# Fitting a helical minibinder to a DUF2293 protein

The chemical problem at this site is that greasy side chains lie among charged ones and exposed backbone, so a binder has to cover the former without stranding the latter. The target was a DUF2293 domain-containing protein from Rhizobiaceae, and the binder an 87-residue design with two helices.

Target sequence: MQAEVEEFIRGEYPACPEFAVAYFASKICTVPKNWRNASVAEAVEVTMQNELRHQLTDYDQLMLLAVRRKEAQRRVQPKISAMIAGWKKRADLS

Starting binder: SDEDDEEYEELQKKFPKLLKKKVKKTKEFKEVKKEEEEEGEEEEEELEEEIEELAKEIKELLKEMQELMTEMAEVNKRREEEEKEKQ

Predicted structure:
């Protein structure tokens, strides 16, 4: 199961660093969450968004400083989107 | 190329070190913020200064980690383009 998720990520996000591919796939496979009604693509997208938000932005610090959740999300979303876009194959531009 | 593979490996070695520092500073930020909410007037100013410094340090670490992720992705693109041109 994890290797299959890793191969999916490699195909859709070819520039994603290998350690991050393994990290995202591991999170999908080991988090006690029901993915039965979600495609692998949906699970990957949700996991990437969530993990980048908490690990590679100051979102958690903003929340502790009482910034409203929607405002904190708005502030950090461009960085999240840019990182994911940098990993993706470019369907419109390729 | 061997140079791109070496560049990738060097960049990859840096990420766990930065992550460890970020995790440590994030814990310290949470602890000081909790202490600020529990303390009274006298120590609040010093704790606010410490929180601001910790927030600045975390932001700098995050910037370094983000730049490193971008560099690794760019090297991966070059590595894959090089492999395709050999085919």
């Amino acid at each position: 199961m994890q290797a299959e998720v890793e191969e999916f990520i490699r195909g859709e996000y070819p520039a994603c660093p290998e350690f991050a591919v393994a990290y995202f796939a591991s999170k999908i496979c080991t988090v006690p969450k029901n993915w039965r009604n979600a495609s692998v693509a949906e699970a990957v997208e949700v996991t990437m968004q969530n993990e980048l938000r908490h690990q590679l932005t100051d979102y958690d610090q903003l929340m502790l400083l009482a910034v409203r959740r929607k405002e904190a999300q708005r502030r950090v979303q461009p960085k999240i989107s840019a990182m994911i876009a940098g990993w993706k194959k470019r369907a419109d531009l390729s | 190329s061997d140079e791109d593979d070496e560049e990738y490996e060097e960049l990859q070695k840096k990420f766990p070190k930065l992550l460890k520092k970020k995790v440590k500073k994030t814990k310290e930020f949470k602890e000081v913020k909790k202490e600020e909410e529990e303390e009274g007037e006298e120590e609040e100013e010093e704790l606010e200064e410490e929180i601001e410094e910790l927030a600045k340090e975390i932001k700098e670490l995050l910037k370094e980690m983000q730049e490193l992720m971008t560099e690794m992705a760019e090297v991966n693109k070059r590595r894959e383009e090089e492999e395709k041109e050999k085919q």

All structures and outcomes here were computed, and none was checked at the bench. Each mutant was compared with the template, the best design up to that point. Edits always refer to the binder.

## 1. E9A/L62N/E80K

The predicted call for E9A/L62N/E80K was that binding went down. Binder L62 had lain against target L56, T57 and D58. Asparagine hydrogen-bonded to the T57 backbone but left D58, perhaps a poor trade. Binder K80 still touched target P14, and position 9 had no steady contact.

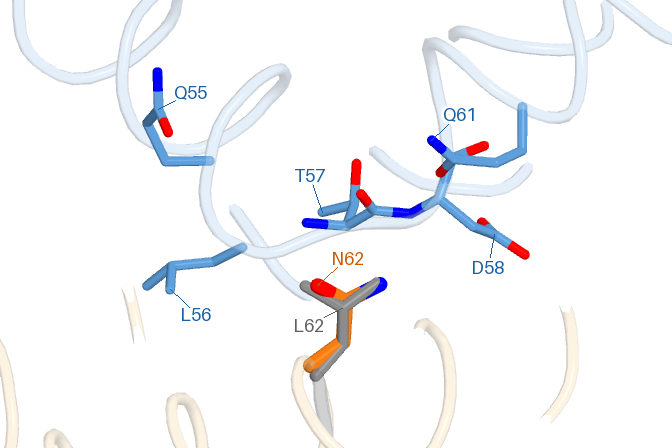
L62N beside target L56, T57 and D58, with the old side chain gray, the new one orange and the target's residues blue. Each close-up shows one of several predicted models, with close polar atoms joined by dashes; only those that persist from model to model count as bonds in the text.

## 2. K59R/A73N

The modelled interaction between the target and the K59R/A73N variant suffered badly, and no reliable pose emerged. Binder K59 had only grazed target D58, whereas A73 sat against target A15. A larger, polar side chain may not have fitted there, though the edits were not separated.

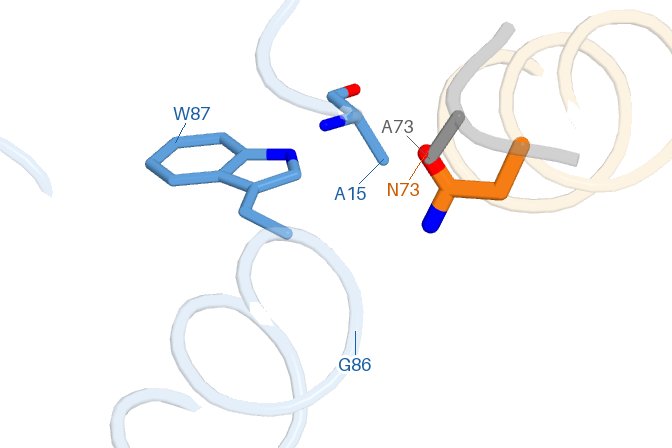
A73N near target A15, G86 and W87.

## 3. L62F/R79L

With L62F/R79L in the binder, predicted affinity fell sharply. The complex could not be placed with confidence. Phenylalanine may have been too bulky for the leucine's seat on target L56, T57 and D58, and binder L79 could not keep the arginine's salt bridge to target E18.

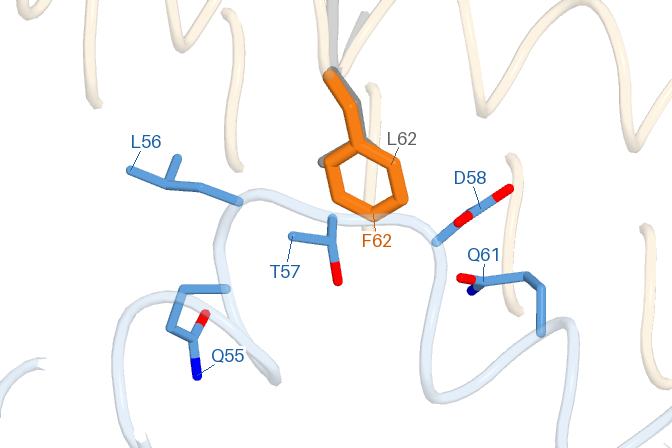
L62F beside target L56, T57 and D58.

## 4. T26L/M69E/N76Y

Honestly, the T26L/M69E/N76Y mutant looked like a long step backward in the prediction, with no convincing pose. Binder M69 had nestled among target P17, F19, L56 and W87, so burying a carboxylate there was the likeliest culprit. The added bulk at binder positions 26 and 76 could also have contributed.

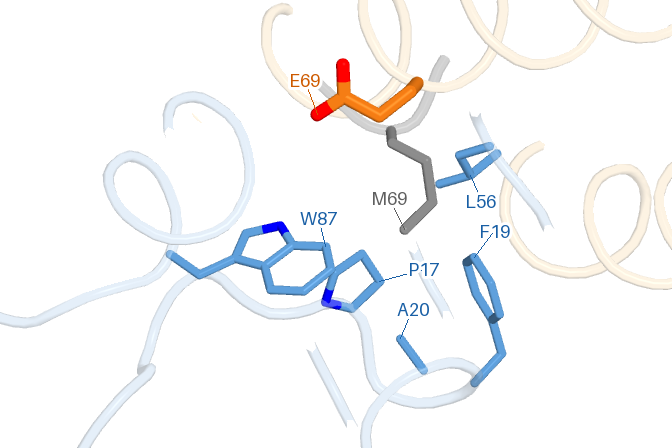
M69E among target P17, F19, L56 and W87.

## 5. F29M/L62N

Following F29M/L62N, the complex was predicted to be less stable. Binder M29 kept the phenylalanine's contacts with target Q61, L64 and L65, while N62 hydrogen-bonded to target D58 and the T57 backbone. Polar groups must shed water to pair up, so those bonds may not have repaid the lost leucine packing.

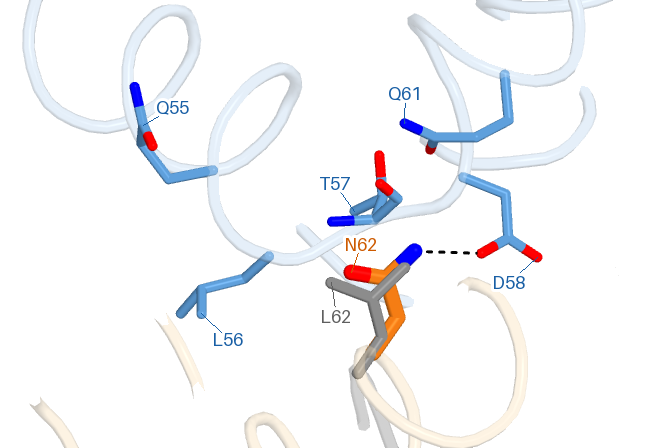
L62N with target L56, T57 and D58.

## 6. K33R/N76Q/K77M

For K33R/N76Q/K77M, the computed verdict was weaker binding. Binder R33 reached the backbone of target L64, Q76 stayed on target A15, and M77 touched target K89 as well as A15. Binder Y8 lost a hydrogen bond to target E18, but the contacts offered no clear explanation.

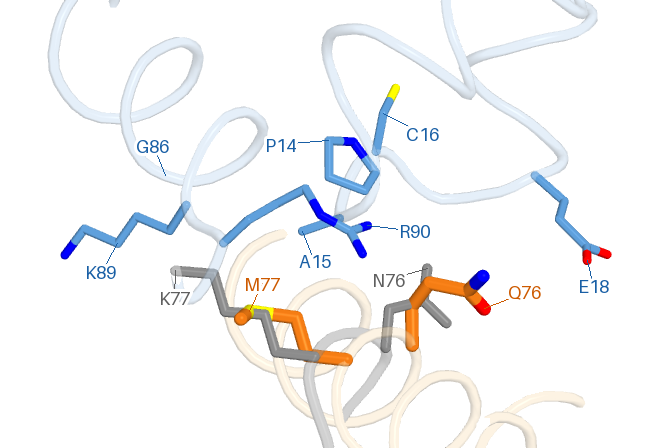
N76Q and K77M near target P14, A15 and K89.

## 7. Y8F/I58V/Q66H

The predicted interaction of Y8F/I58V/Q66H with the target suffered greatly, leaving no trustworthy pose. Binder Y8 had hydrogen-bonded to target E18, I58 had leaned on target Q61, and Q66 had bonded to the target L56 backbone. Removing a hydroxyl, trimming a methyl and swapping an amide for a ring could each have hurt.

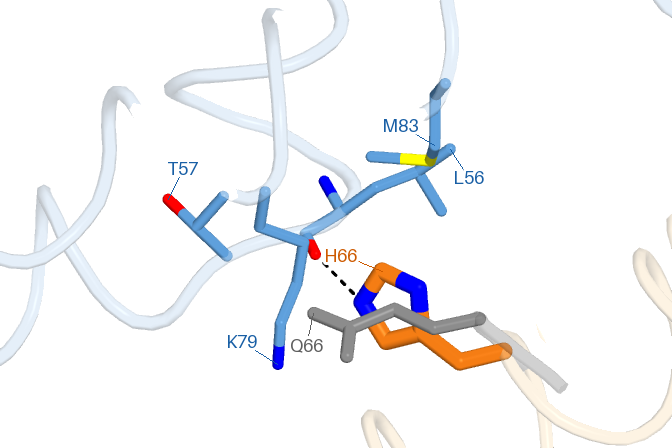
Q66H near target L56, T57 and K79.

## 8. F15I/F29L/K59R

When F15I/F29L/K59R went into the binder, modelled affinity dropped steeply. Binder I15 kept target F19 but lost L56, and L29 kept target L64 but lost Q61 and L65. Binder R59 found no steady partner. The shorter replacements apparently could not span what the rings had covered.

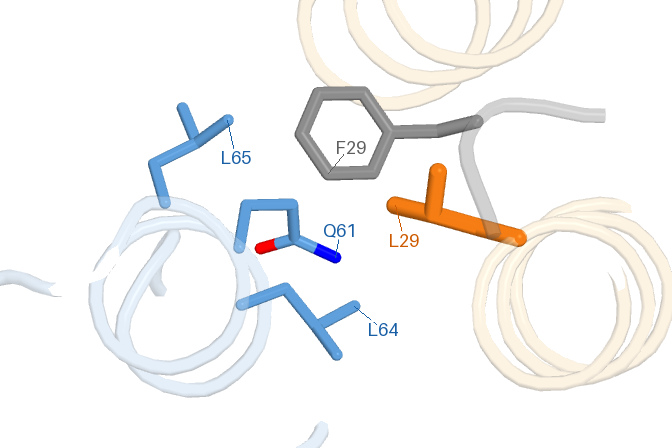
F29L facing target Q61, L64 and L65.

## 9. A73S/N76T

The A73S/N76T mutant looked like a wash in the model. Binder S73 replaced alanine's packing with hydrogen bonds to target W87 and the A15 backbone, and T76 stayed on target A15. Both small side chains seemed to fit, but the template remained the starting design.

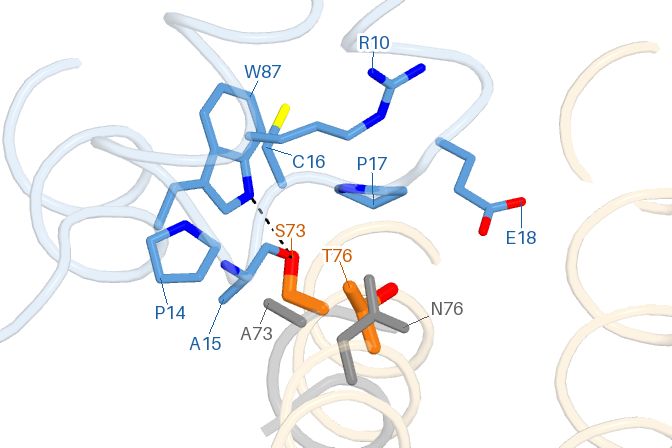
A73S and N76T near target A15, P17 and W87.

## 10. F29M/N76T/E80K

After F29M/N76T/E80K, the predicted complex was more stable, and this mutant became the template. Binder M29 and T76 kept their predecessors' partners, K80 added a hydrogen bond to the target P14 backbone, and T26 bonded to target Q61. Lysine can donate to a carbonyl where glutamate cannot, though no edit could be credited alone. The gain came despite binder R79 losing its salt bridge to target E18, suggesting that pair was dispensable.

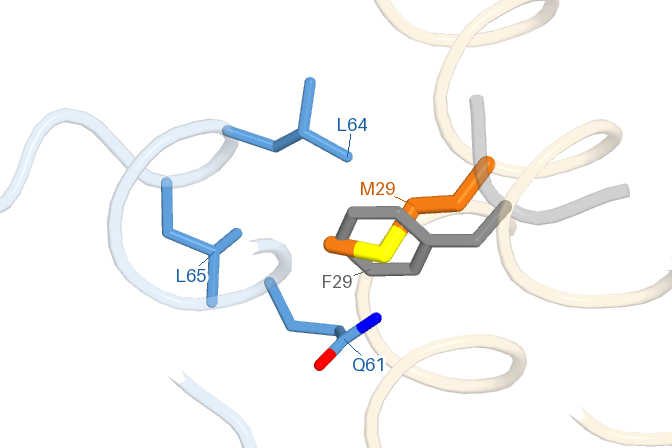
F29M against target Q61, L64 and L65.

## 11. K30P/A73W

The call on K30P/A73W was that predicted binding went far down, with no dependable pose. Binder K30 had rested on target L64, and proline there would be expected to disrupt the first helix. Tryptophan, meanwhile, probably overfilled the space that binder A73 had occupied against target A15.

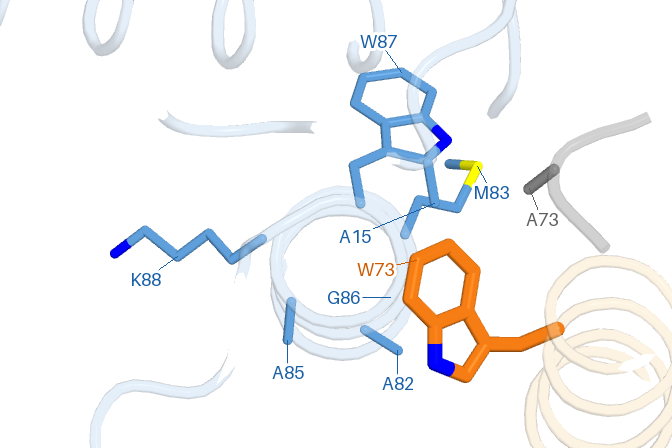
A73W, laid onto the template's pose, near target A15, G86 and W87.

## 12. K59R/K77L

The computed interaction between the target and the K59R/K77L variant benefited, making it the new template. Binder R59 turned a glancing contact with target D58 into a salt bridge. Binder K77 had scarcely reached target A15, but leucine settled against P14, A15, K89, R90 and A91, plausibly using their nonpolar parts while removing a charge from a basic neighbourhood. K59R's earlier company, in mutants 2 and 8, now looked the likelier cause of those losses.

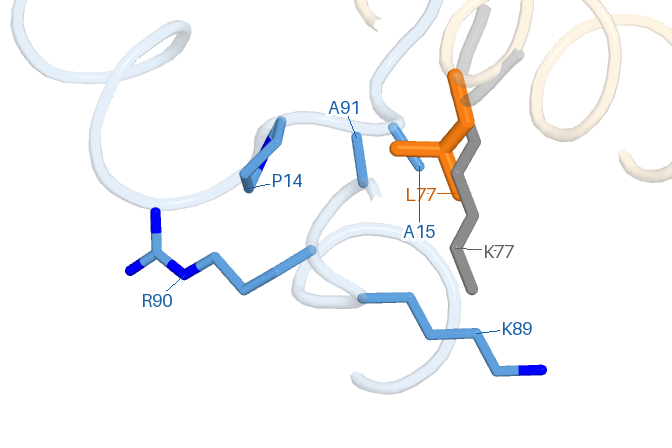
K77L among target P14, A15, K89, R90 and A91.

## 13. A73F/L77W

Putting A73F/L77W into the binder made predicted affinity fall a long way. Binder F73 touched target A15 and G86, but W77 kept only target R90 from the leucine's broad seat. Binder Y8 and T76 both left target P17, as if the rings had propped the helices away.

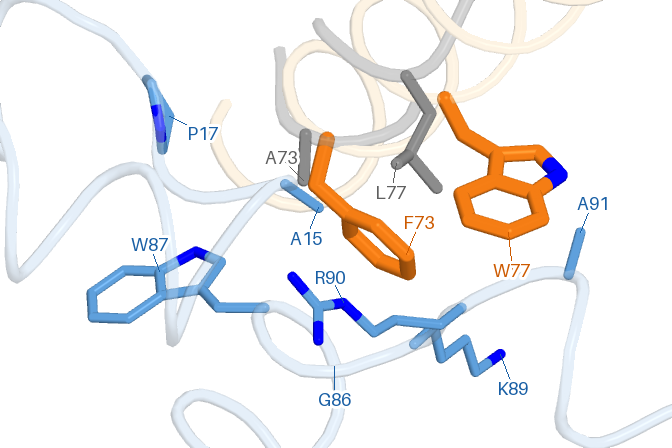
A73F and L77W near target A15, G86 and R90.

## 14. L18A/E41G/A73N

Frankly, L18A/E41G/A73N looked like a major setback, with no credible pose predicted. Binder L18 and E41 had no steady target contact, although the edits might have loosened the fold. As in mutant 2, asparagine replaced the alanine facing target A15, strengthening the suspicion that space there was tight.

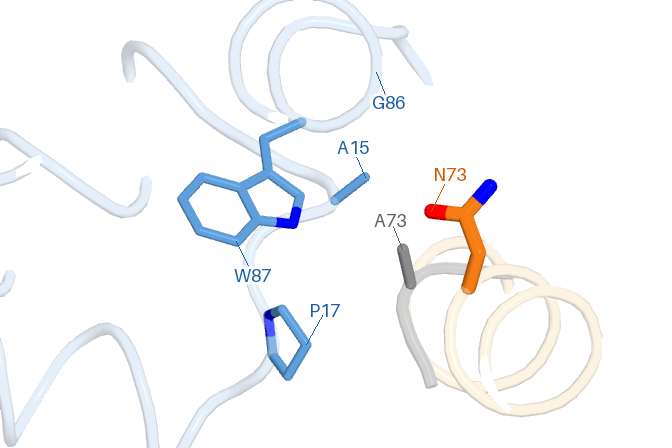
A73N, laid onto the template's pose, near target A15, P17 and W87.

## 15. E60A/L62N/K84A

Following E60A/L62N/K84A, the modelled complex was about equally stable, and the template stayed. Binder N62 again hydrogen-bonded to target D58 and the T57 backbone, while Q66 and M69 picked up target M83. Binder A60 had no steady partner, and A84 merely brushed target L93. Asparagine at 62 thus seemed tolerable in this setting, though no mutant carrying it had come out ahead.

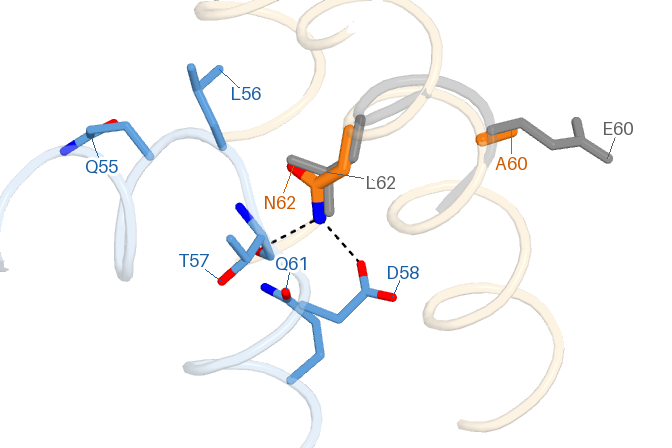
L62N and E60A, shown with target L56, T57 and D58.

## 16. F15L/I58M

The prediction for F15L/I58M was that binding went down. Binder M58 kept target Q61, but L15, like isoleucine before it, held target F19 and lost L56. Binder Q12 also slipped off target F19. The aromatic ring probably had the reach to bridge F19 and L56.

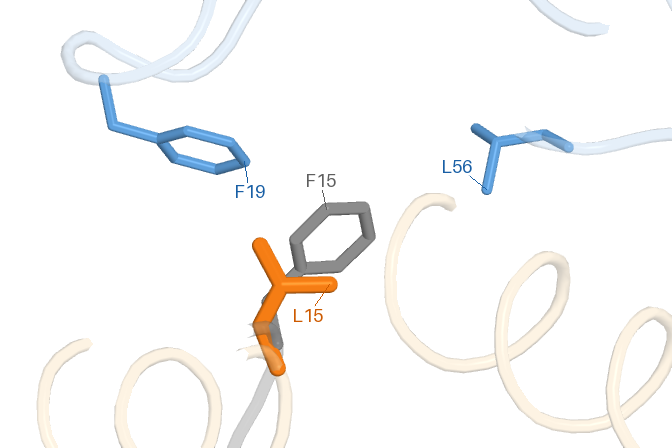
F15L beside target F19 and L56.

## 17. Q66L/R79E/E81Q

The modelled interaction with Q66L/R79E/E81Q suffered severely, and the pose became uncertain. Leucine could not reproduce the hydrogen bond from binder Q66 to the target L56 backbone. Binder R79 no longer had a steady partner, but glutamate there might have repelled target E18. Binder E81 had only skimmed target A91 and D92.

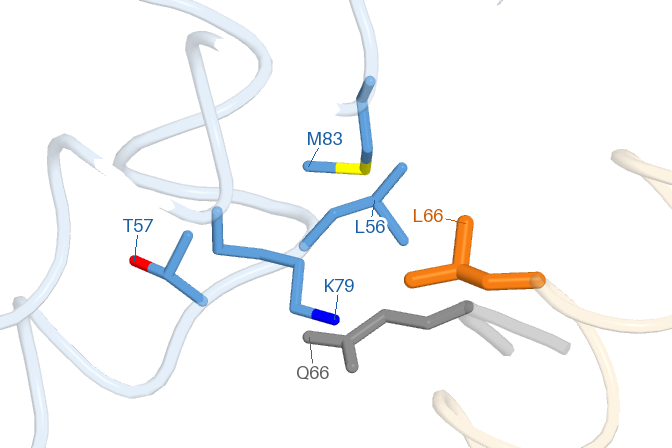
Q66L, laid onto the template's pose, near target L56, T57 and K79.

## What this target wants

The best design was mutant 12, carrying F29M/K59R/N76T/K77L/E80K. It was predicted to bind far better than the start, with a confidently modelled interface.

Final binder: SDEDDEEYEELQKKFPKLLKKKVKKTKEMKEVKKEEEEEGEEEEEELEEEIEELAKEIRELLKEMQELMTEMAEVTLRRKEEEKEKQ

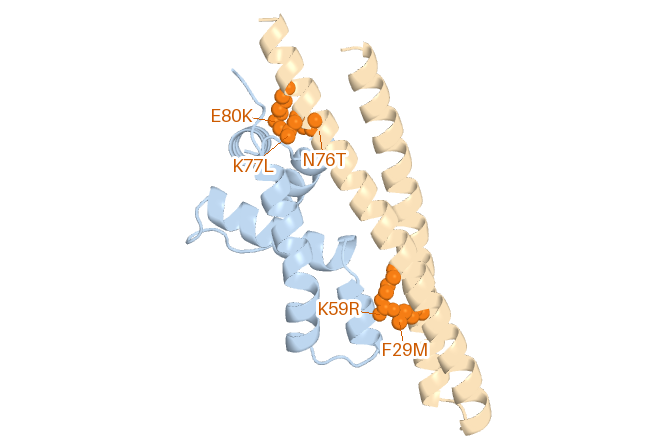
The whole final complex, with the target pale blue, the binder pale orange and the side chains that differ from the start as orange spheres.

The predictions favored a nonpolar centre, with binder F15, L62, M65, M69 and M72 together covering target P17, F19, L56 and W87. On one flank, they favored a long hydrophobic side chain at binder 29, spanning target Q61, L64 and L65. On the other, they favored a small residue at 73, threonine at 76 and leucine at 77, against the target's loops around A15 and R90.

The favored polar residues had definite partners: binder Y8, K22, Q66 and K80 bonded to target backbone, T26 to target Q61, and R59 to target D58. Since edits always came in groups, each assignment remains an inference. The predictions argued against anything larger than serine at binder 73, tryptophan at 77, charge at 69, aliphatic replacements at 15, a ring at 62, loss of the amide at 66 and proline within a contacting helix.